Changing a minibinder against a Streptomyces SgcJ/EcaC family oxidoreductase

Target sequence: MNAELRPRVISPPIADPPPAEAACQDVVRSVYEAIDSGRASDAVARYTEDAVFETARGRKLVGTAAIAAAMAAREADTGRVTRHVLTGLRVTATGGAEARLVGTLSVFLLSGPSPDDPELTSALDIGLSLRDGAWRIHRHASTPLADGDAR

Starting binder sequence: MKRPVTQEEFDRLFERAKGNPVLAIILEFIWFQLPDDEALYALADLVEAHNSGSPEAAEKADELIEVISGDTRYAEVLRKLIRELLSQ

Computed backbone of the complex, before any changes:
Amino acid sequence: MNAELRPRVISPPIADPPPAEAACQDVVRSVYEAIDSGRASDAVARYTEDAVFETARGRKLVGTAAIAAAMAAREADTGRVTRHVLTGLRVTATGGAEARLVGTLSVFLLSGPSPDDPELTSALDIGLSLRDGAWRIHRHASTPLADGDAR
Amino acid sequence: MKRPVTQEEFDRLFERAKGNPVLAIILEFIWFQLPDDEALYALADLVEAHNSGSPEAAEKADELIEVISGDTRYAEVLRKLIRELLSQ
């Protein structure tokens, strides 16, 4: 007996998330994928010319020249093999050509002694701007989660 | 004990270094990845010597290498970058 495969309900593709949210998530994912693949300098194109990258310790990279130098410095450290895991990425605000994306970042040092434990877990707070049809990061903030606070 | 380098001091140093891509990379490595304020003070001396074409640039590079020598992982990366700088 030949099993008839028609009509088989072919589920329609899940509706795409709003273009802004999916595009913003893809921009952020692409930055960390470039870093983890040893091509951190490819991430520079994902930032606006006036972008600011900042940490909780008050250190900042201001503008694409500083960000490019930092990404090249990351590339030079070939012995540092990382995996960045992004969870809970959500666009929390949009307005016109601006978006805010938040989420959790866990960094695993695959080249280190404890590759299965995150080296660092941080809260992401990222501002993106739509420019010439492309979303780019204008503010990239990563704050270590307080459970790592020293006593 | 040296006081921490402020963001404004770092930004001024970066402006003086950014005309040389290798020097900018060294600066961001020490500022963002290491970090080590004693190394930043030593690097500031290297930036001035290098930009002025001073024959002291090699001496300042050696002083920076000495400051970072206790951190074996980062020291290897920085020594390679510093040698590249001096070979220009």
């Amino acid at each position: 007996m030949n099993a008839e495969l028609r009509p088989r309900v072919i589920s329609p593709p899940i509706a795409d998330p709003p273009p802004a949210e999916a595009a913003c998530q893809d921009v952020v994912r692409s930055v960390y994928e470039a870093i983890d693949s040893g091509r951190a300098s490819d991430a520079v194109a994902r930032y606006t010319e006036d972008a600011v990258f900042e940490t909780a310790r008050g250190r900042k990279l201001v503008g694409t020249a500083a960000i490019a130098a930092a990404m090249a410095a990351r590339e030079a450290d070939t012995g540092r093999v990382t995996r960045h895991v992004l969870t809970g990425l959500r666009v929390t605000a949009t307005g016109g050509a601006e978006a805010r994306l938040v989420g959790t970042l866990s960094v695993f040092l695959l080249s280190g002694p404890s590759p299965d434990d995150p080296e660092l877990t941080s809260a992401l707070d990222i501002g993106l701007s739509l420019r010439d049809g492309a979303w780019r990061i204008h503010r990239h903030a990563s704050t270590p989660l307080a459970d790592g606070d020293a006593r | 004990m040296k006081r921490p380098v402020t963001q404004e001091e770092f930004d001024r140093l970066f402006e003086r270094a950014k005309g040389n891509p290798v020097l900018a990379i060294i600066l961001e490595f020490i500022w963002f990845q290491l970090p080590d304020d004693e190394a930043l003070y030593a690097l500031a001396d290297l930036v001035e010597a290098h930009n002025s074409g001073s024959p002291e640039a090699a001496e300042k590079a050696d002083e920076l290498i000495e400051v970072i020598s206790g951190d074996t992982r980062y020291a290897e990366v920085l020594r390679k970058l510093i040698r590249e700088l001096l070979s220009q």

The site on the target combines an alanine-rich helix (Ala65 to Ala76), a following loop carrying Asp77, and strands bearing Phe53, Thr55, Arg59, Lys60 and Leu61. The 88-residue binder meets it mainly through helix 2, with further contacts from helices 1, 3 and 5. All structures and effects on binding are computational judgments from a model of the interface, not measurements. The starting design is the first running best.

The variant F14Q/A24G/W31Q is predicted to bind far worse, with no reliable pose. Binder Phe14 had covered target Ala65 and Ala66, while binder Trp31 lay against target Arg59 and hydrogen-bonded to it and to the Lys60 backbone. Glutamines likely replace these aromatic surfaces poorly, and glycine may loosen helix 2.

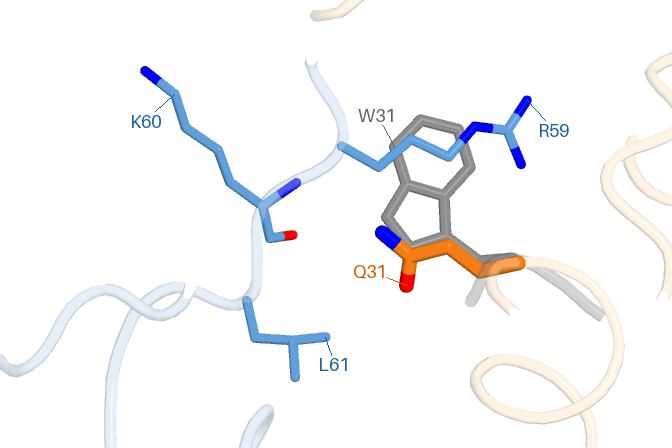
W31Q laid onto the earlier pose near target Arg59, Lys60 and Leu61, with the old side chain gray, the new one orange and target residues blue. These views use one predicted model apiece and draw its polar contacts as dashes; the text goes by what most predictions agree on, which may be fewer bonds.

With Q7S/F14V/D37K/V77M, predicted affinity falls sharply and the placement becomes uncertain. Binder Gln7 had reached the target's Lys60 backbone, and binder Asp37 formed a salt bridge with target Arg59. Serine may be too short, and lysine would face a like charge. The changes also shrink Phe14 and lengthen the side chain beside target Ala76.

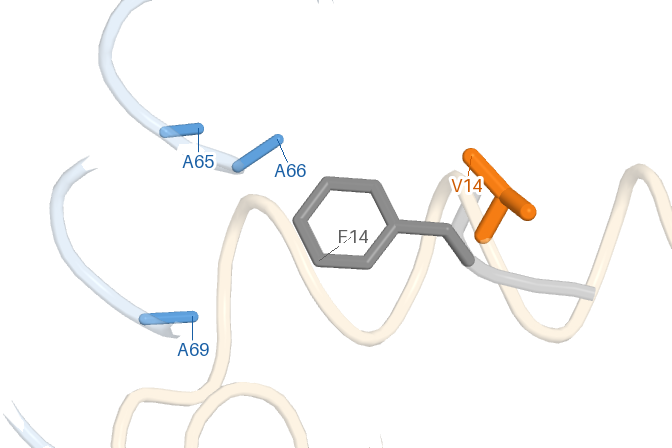
F14V laid onto the earlier pose, with target Ala65, Ala66 and Ala69.

E28F/I30T/P35F/R73E is a much poorer predicted binder, and the model cannot place it with confidence. Binder Glu28 sat against target Ala66, Ala69 and Ala70, where a rigid ring may not fit. Reversing the charge of binder Arg73 would also turn its salt bridge with target Asp77 into repulsion.

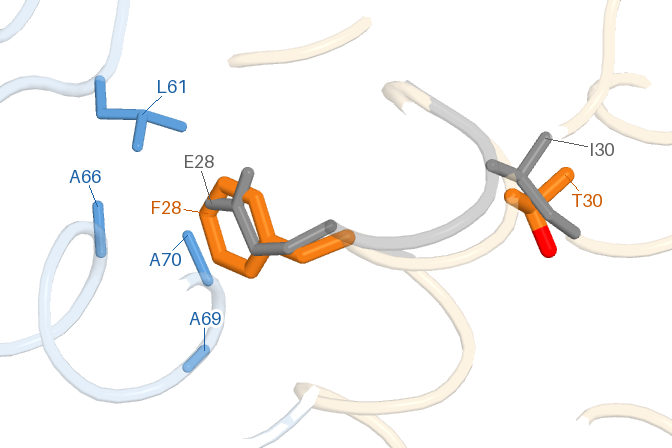
E28F and I30T, with target Leu61, Ala66, Ala69 and Ala70.

For E28W/W31Y/R73D, predicted binding is greatly reduced, again without a dependable pose. This repeats the pairing of bulk at binder position 28 with an acid near target Asp77, and replaces the indole on target Arg59 with a smaller ring. Any of these could be responsible.

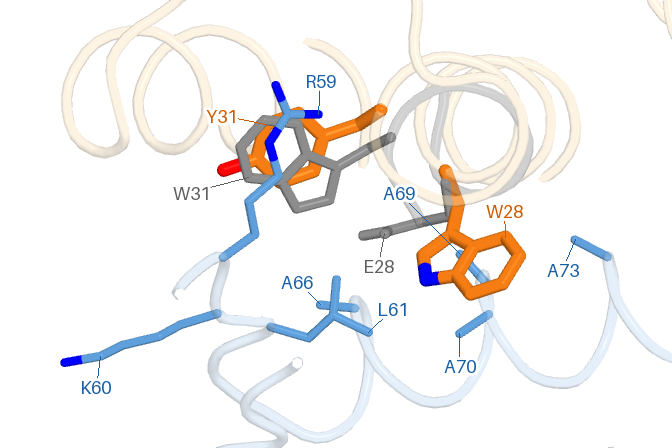
E28W and W31Y, with target Arg59 to Leu61, Ala66, Ala69, Ala70 and Ala73.

I25T/F32I is predicted to bind much worse and finds no settled position. Binder Ile25 had packed against target Ala72 and Ala73, and binder Phe32 against target Phe53, Thr55 and Leu61. Trimming both hydrophobic contacts, and making one more polar, may cost too much at once.

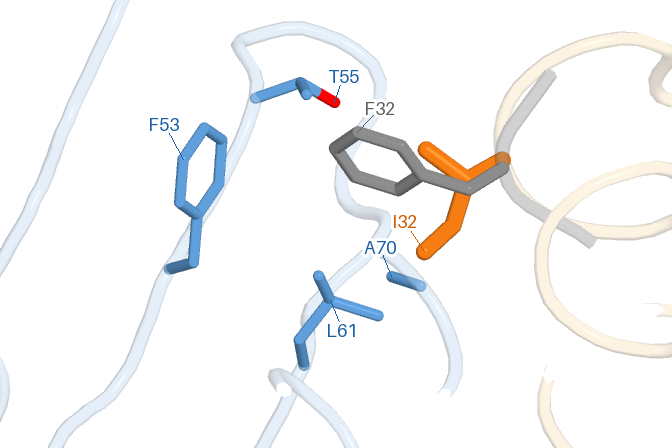
F32I laid onto the earlier pose, with target Phe53, Thr55, Leu61 and Ala70.

V5A/A24S/E28S/K80R is predicted to bind better and becomes the running best. Binder Ser28 keeps the contacts with target Ala69 and Ala70, giving up Ala66, and binder Arg80 hydrogen-bonds to the target's Ala76 backbone, which lysine did not. Binder Phe10 now meets target Leu61, and binder Phe14 extends to target Ala69. A small, uncharged residue at 28 plausibly lets the helices nestle together, though no change is isolated. Positions 5 and 24 make little contact.

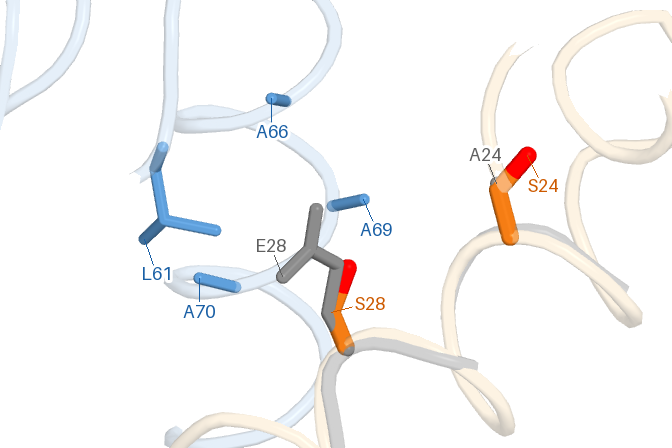
E28S and A24S, with target Leu61, Ala66, Ala69 and Ala70.

Predicted affinity drops steeply with F10M/I25L/F32L/P35I, leaving no trustworthy pose. The binder's side chains stay hydrophobic, but they change shape against target Leu61, Ala72, Ala73, Phe53 and Arg59. Hydrophobicity alone appears insufficient for this surface.

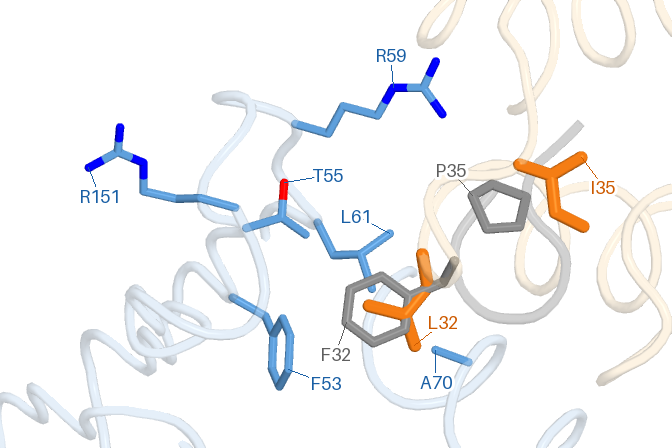
F32L and P35I, with target Phe53, Thr55, Arg59, Leu61, Ala70 and Arg151.

F14Y/I25V/I30A is a far poorer predicted binder whose docking is unresolved. Tyrosine adds a hydroxyl to the binder ring lying on the target's alanines, and valine shortens the contact with target Ala72 and Ala73. Binder Ile30 only grazed target Arg59, so its loss might matter more to the binder's own packing.

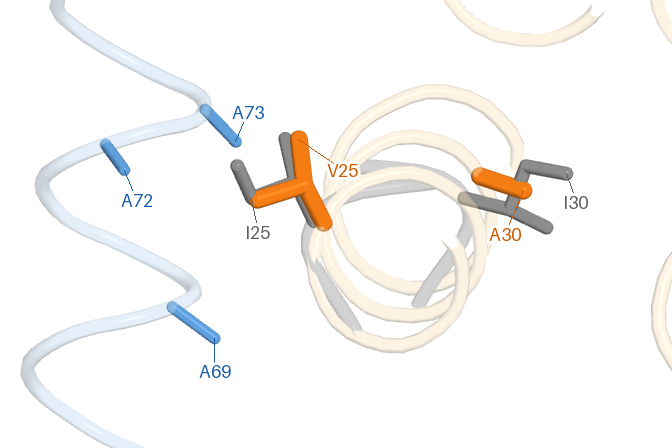
I25V and I30A laid onto the earlier pose, with target Ala69, Ala72 and Ala73.

Q33E/D37G reduces predicted binding. Binder Glu33 loses the glutamine's faint contact with target Arg74, and Gly37 cannot form the salt bridge to target Arg59. The backbone of binder Pro35 gains a hydrogen bond to that arginine, apparently too little to compensate.

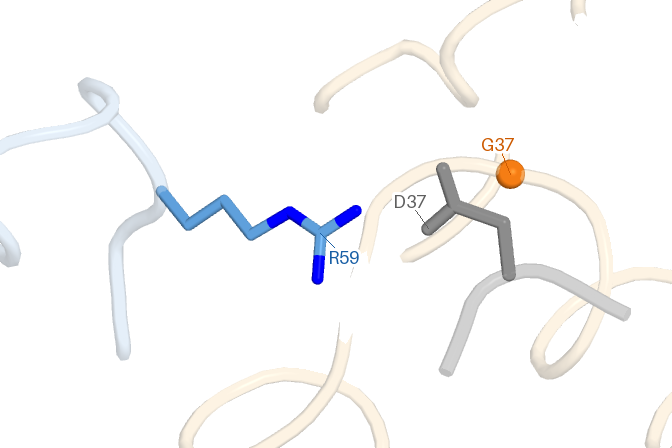
D37G, with target Arg59.

Q7H/F29N is predicted to bind far worse, with no convincing arrangement on the target. Histidine may not reproduce binder Gln7's hydrogen bond to the target's Lys60 backbone. Small, polar asparagine is also an unlikely substitute for binder Phe29, which covered target Ala73 and Asp77.

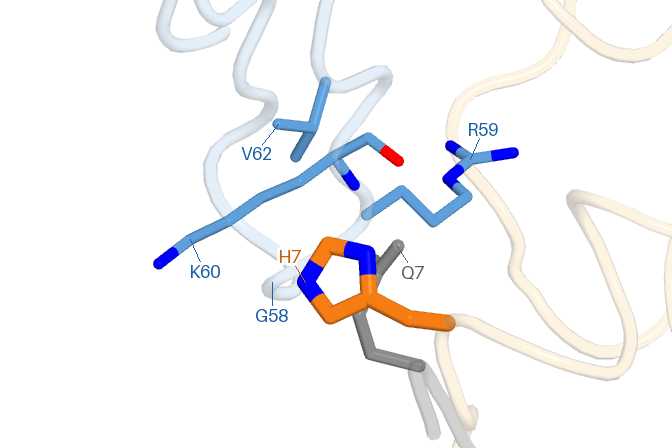
Q7H, with target Gly58, Arg59, Lys60 and Val62.

With F14L/F32L/R80K, predicted affinity falls. Binder Leu14 keeps target Ala66 but loses Ala65 and Ala69, while binder Leu32 keeps target Leu61 but loses Phe53 and Thr55. Lysine at 80 gives up the hydrogen bond to target Ala76. All three changes thin the interface, so the cost may be shared.

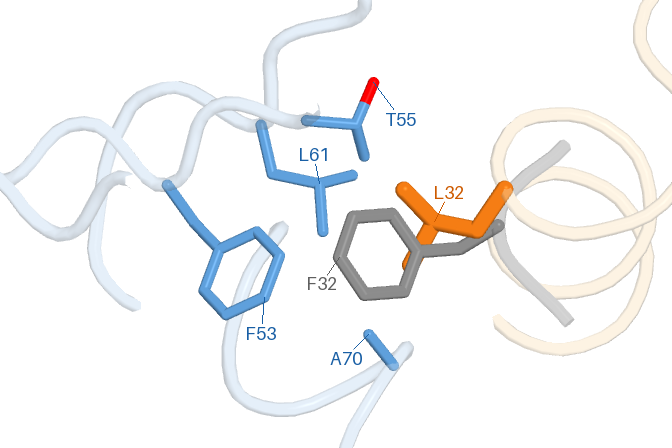
F32L, with target Phe53, Thr55, Leu61 and Ala70.

For F14L/S28E, predicted binding is heavily reduced and the pose is no longer secure. The previous variant held a pose with binder Leu14, and the starting design held one with Glu28. Together, a smaller side chain and a longer, charged one may fit the target's alanine patch especially badly.

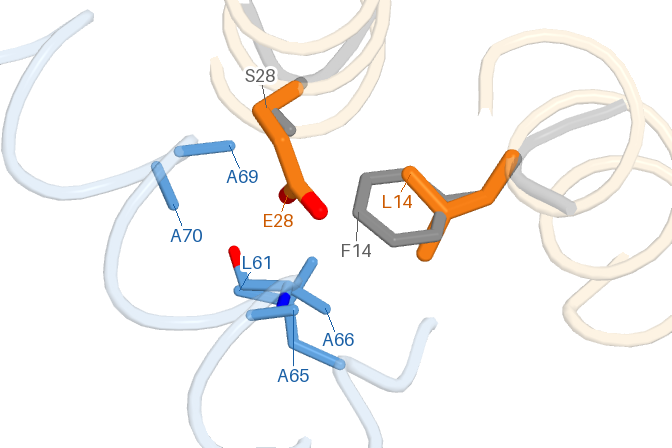
S28E and F14L laid onto the earlier pose, with target Leu61, Ala65, Ala66, Ala69 and Ala70.

F32P/D37F/R73A/Y74V is a much poorer predicted binder, lacking a credible pose. Proline probably distorts binder helix 2 where it meets the target's strands. The variant also removes the charges that paired with target Arg59 and Asp77.

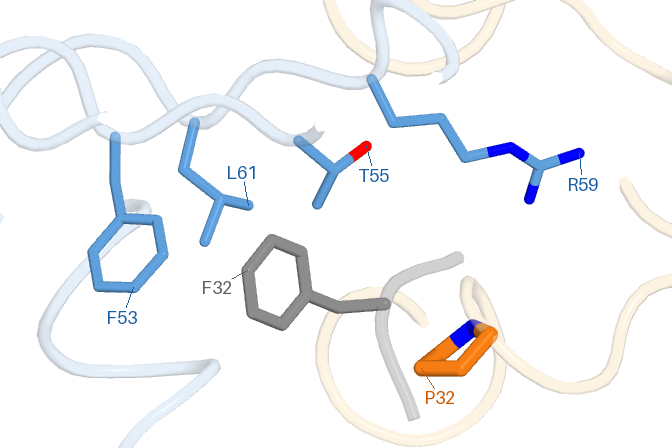
F32P laid onto the earlier pose, with target Phe53, Thr55, Arg59 and Leu61.

Predicted affinity falls a long way with F29N/Q33K/R73F, and the binder's position is uncertain. Binder Phe29's cover over target Ala73 and Asp77 is again removed, and phenylalanine at 73 cannot pair with that aspartate. Lysine at binder position 33 would also bring positive charge near target Arg74.

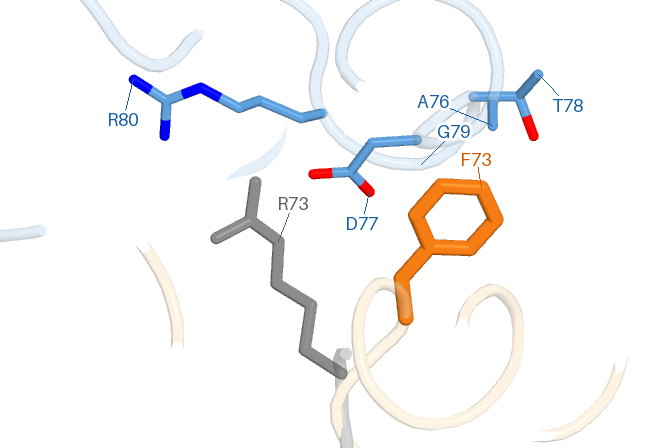
R73F laid onto the earlier pose, with target Ala76, Asp77, Thr78, Gly79 and Arg80.

F32I/V77T improves predicted binding and takes over as the running best. Binder Ile32 retains target Phe53, Thr55 and Leu61, more than leucine managed. Binder Thr77 packs on target Ala76 and Asp77, which valine only brushed, and its hydroxyl can supply the new hydrogen bond to Asp77. Binder Arg73 also no longer sits close to the like-charged target Arg80. Since isoleucine works here, the earlier I25T/F32I result may reflect Thr25 or the different background.

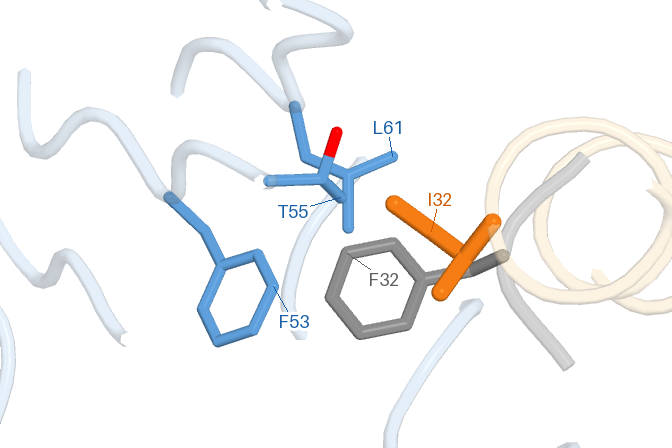
F32I, with target Phe53, Thr55 and Leu61.

P35L/R73F/R80L is predicted to bind worse. Binder Leu35 gains packing on target Arg57, but Phe73 loses the arginine's contact with target Arg151, and Leu80 cannot hydrogen-bond to target Ala76. Hydrophobic replacements seem poorly suited to this polar edge.

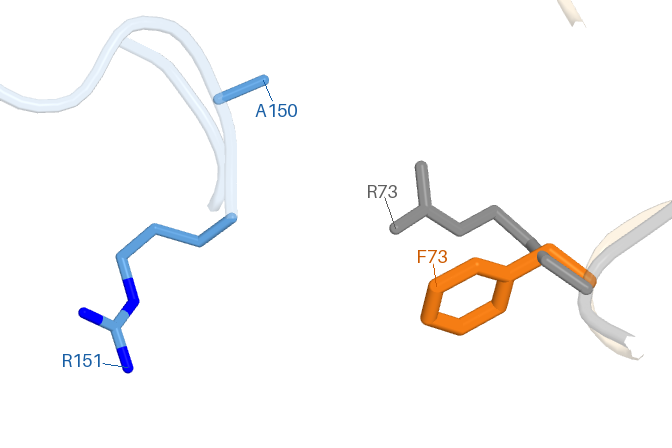
R73F, with target Ala150 and Arg151.

Q7L/F10P/F29A/I30G is a far poorer predicted binder with no well-defined pose. It removes the binder's amide beside target Lys60 and its rings on target Leu61 and Ala73. Proline and glycine may also destabilize binder helices 1 and 2.

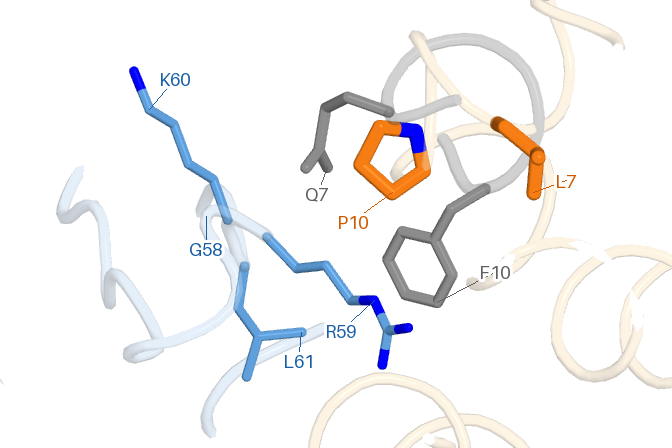
Q7L and F10P, with target Gly58, Arg59, Lys60 and Leu61.

With S28A/P35G/Y74A, predicted affinity rises, making this the running best. Binder Ala28 keeps target Ala69 and Ala70 without a hydroxyl to bury, and the Gly35 backbone hydrogen-bonds to target Arg59. Binder Ala74 makes no steady contact, but removing the tyrosine may free space nearby: binder Gln33 now hydrogen-bonds to target Asp77, and binder Arg73 regains its salt bridge there and packs on target Gly79. The credit cannot be divided among the three.

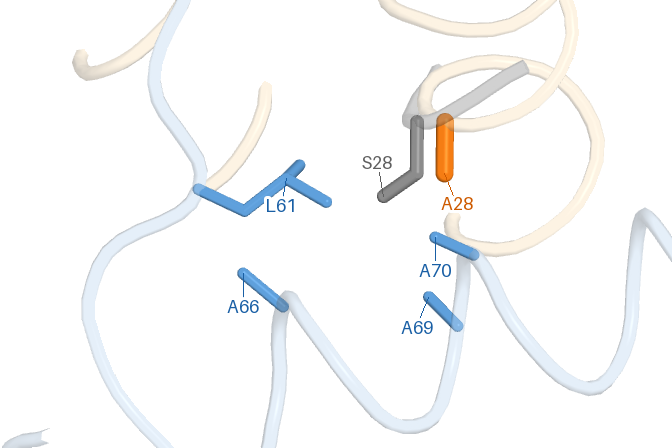
S28A, with target Leu61, Ala66, Ala69 and Ala70.

D37E/R80W is predicted to bind much worse. Binder Glu37 keeps the salt bridge to target Arg59 and adds packing. Binder Trp80, however, loses the hydrogen bond to target Ala76, and neighboring Leu81 loses its contact with that alanine. This points toward position 80, although the contacts do not fully explain so large a drop.

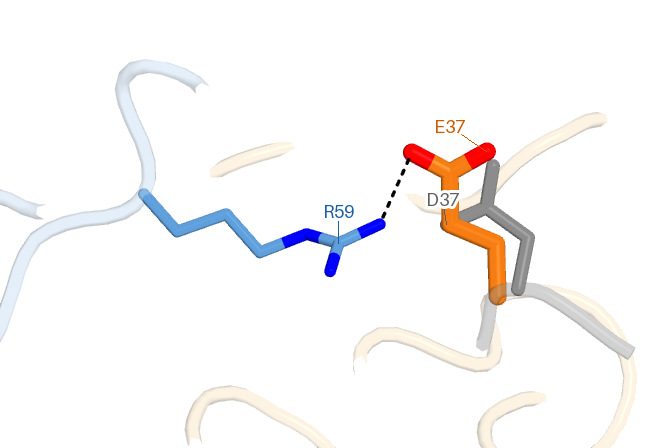
D37E, with target Arg59.

The best design overall carries V5A/A24S/E28A/F32I/P35G/Y74A/V77T/K80R. It has a confidently modelled interface and is predicted to bind far better than the start.

Final binder sequence: MKRPATQEEFDRLFERAKGNPVLSIILAFIWIQLGDDEALYALADLVEAHNSGSPEAAEKADELIEVISGDTRAAETLRRLIRELLSQ

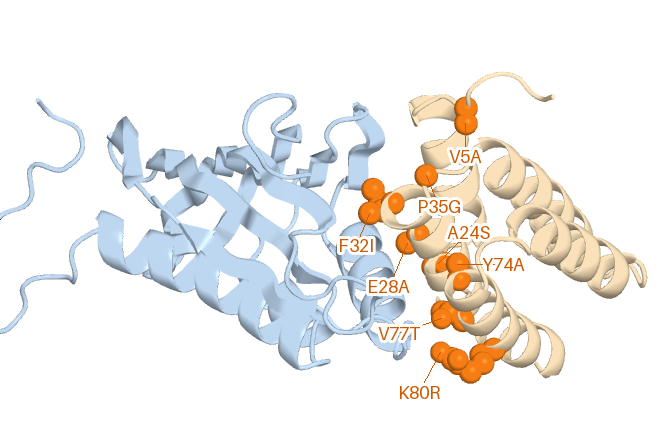
The whole final complex, with the target pale blue, the binder pale orange and side chains that differ from the start as orange spheres.

The predictions favor a closely fitted hydrophobic center. Against the target's alanine-rich helix, that means binder Phe14, Ile25 and Phe29 around a small residue at 28, alanine or serine. On the target's strands, it means binder Phe10 over Leu61, Trp31 along Arg59, and isoleucine or phenylalanine at 32.

At the edges, the favored groups are polar. Binder Gln7 bonds to the target's Lys60 backbone, while an acid at 37 and the Gly35 backbone engage target Arg59. Binder Gln33, Arg73 and Thr77 surround target Asp77, and binder Arg80 bonds to the target's Ala76 backbone beside the packing of binder Leu81.

Because changes came in groups, these preferences are inferences. The predictions argue against bulk at binder position 28, smaller or more polar side chains at 14, 25 and 29, proline in the contact helices, charge reversal at 37 or 73, and replacing the arginine at 80.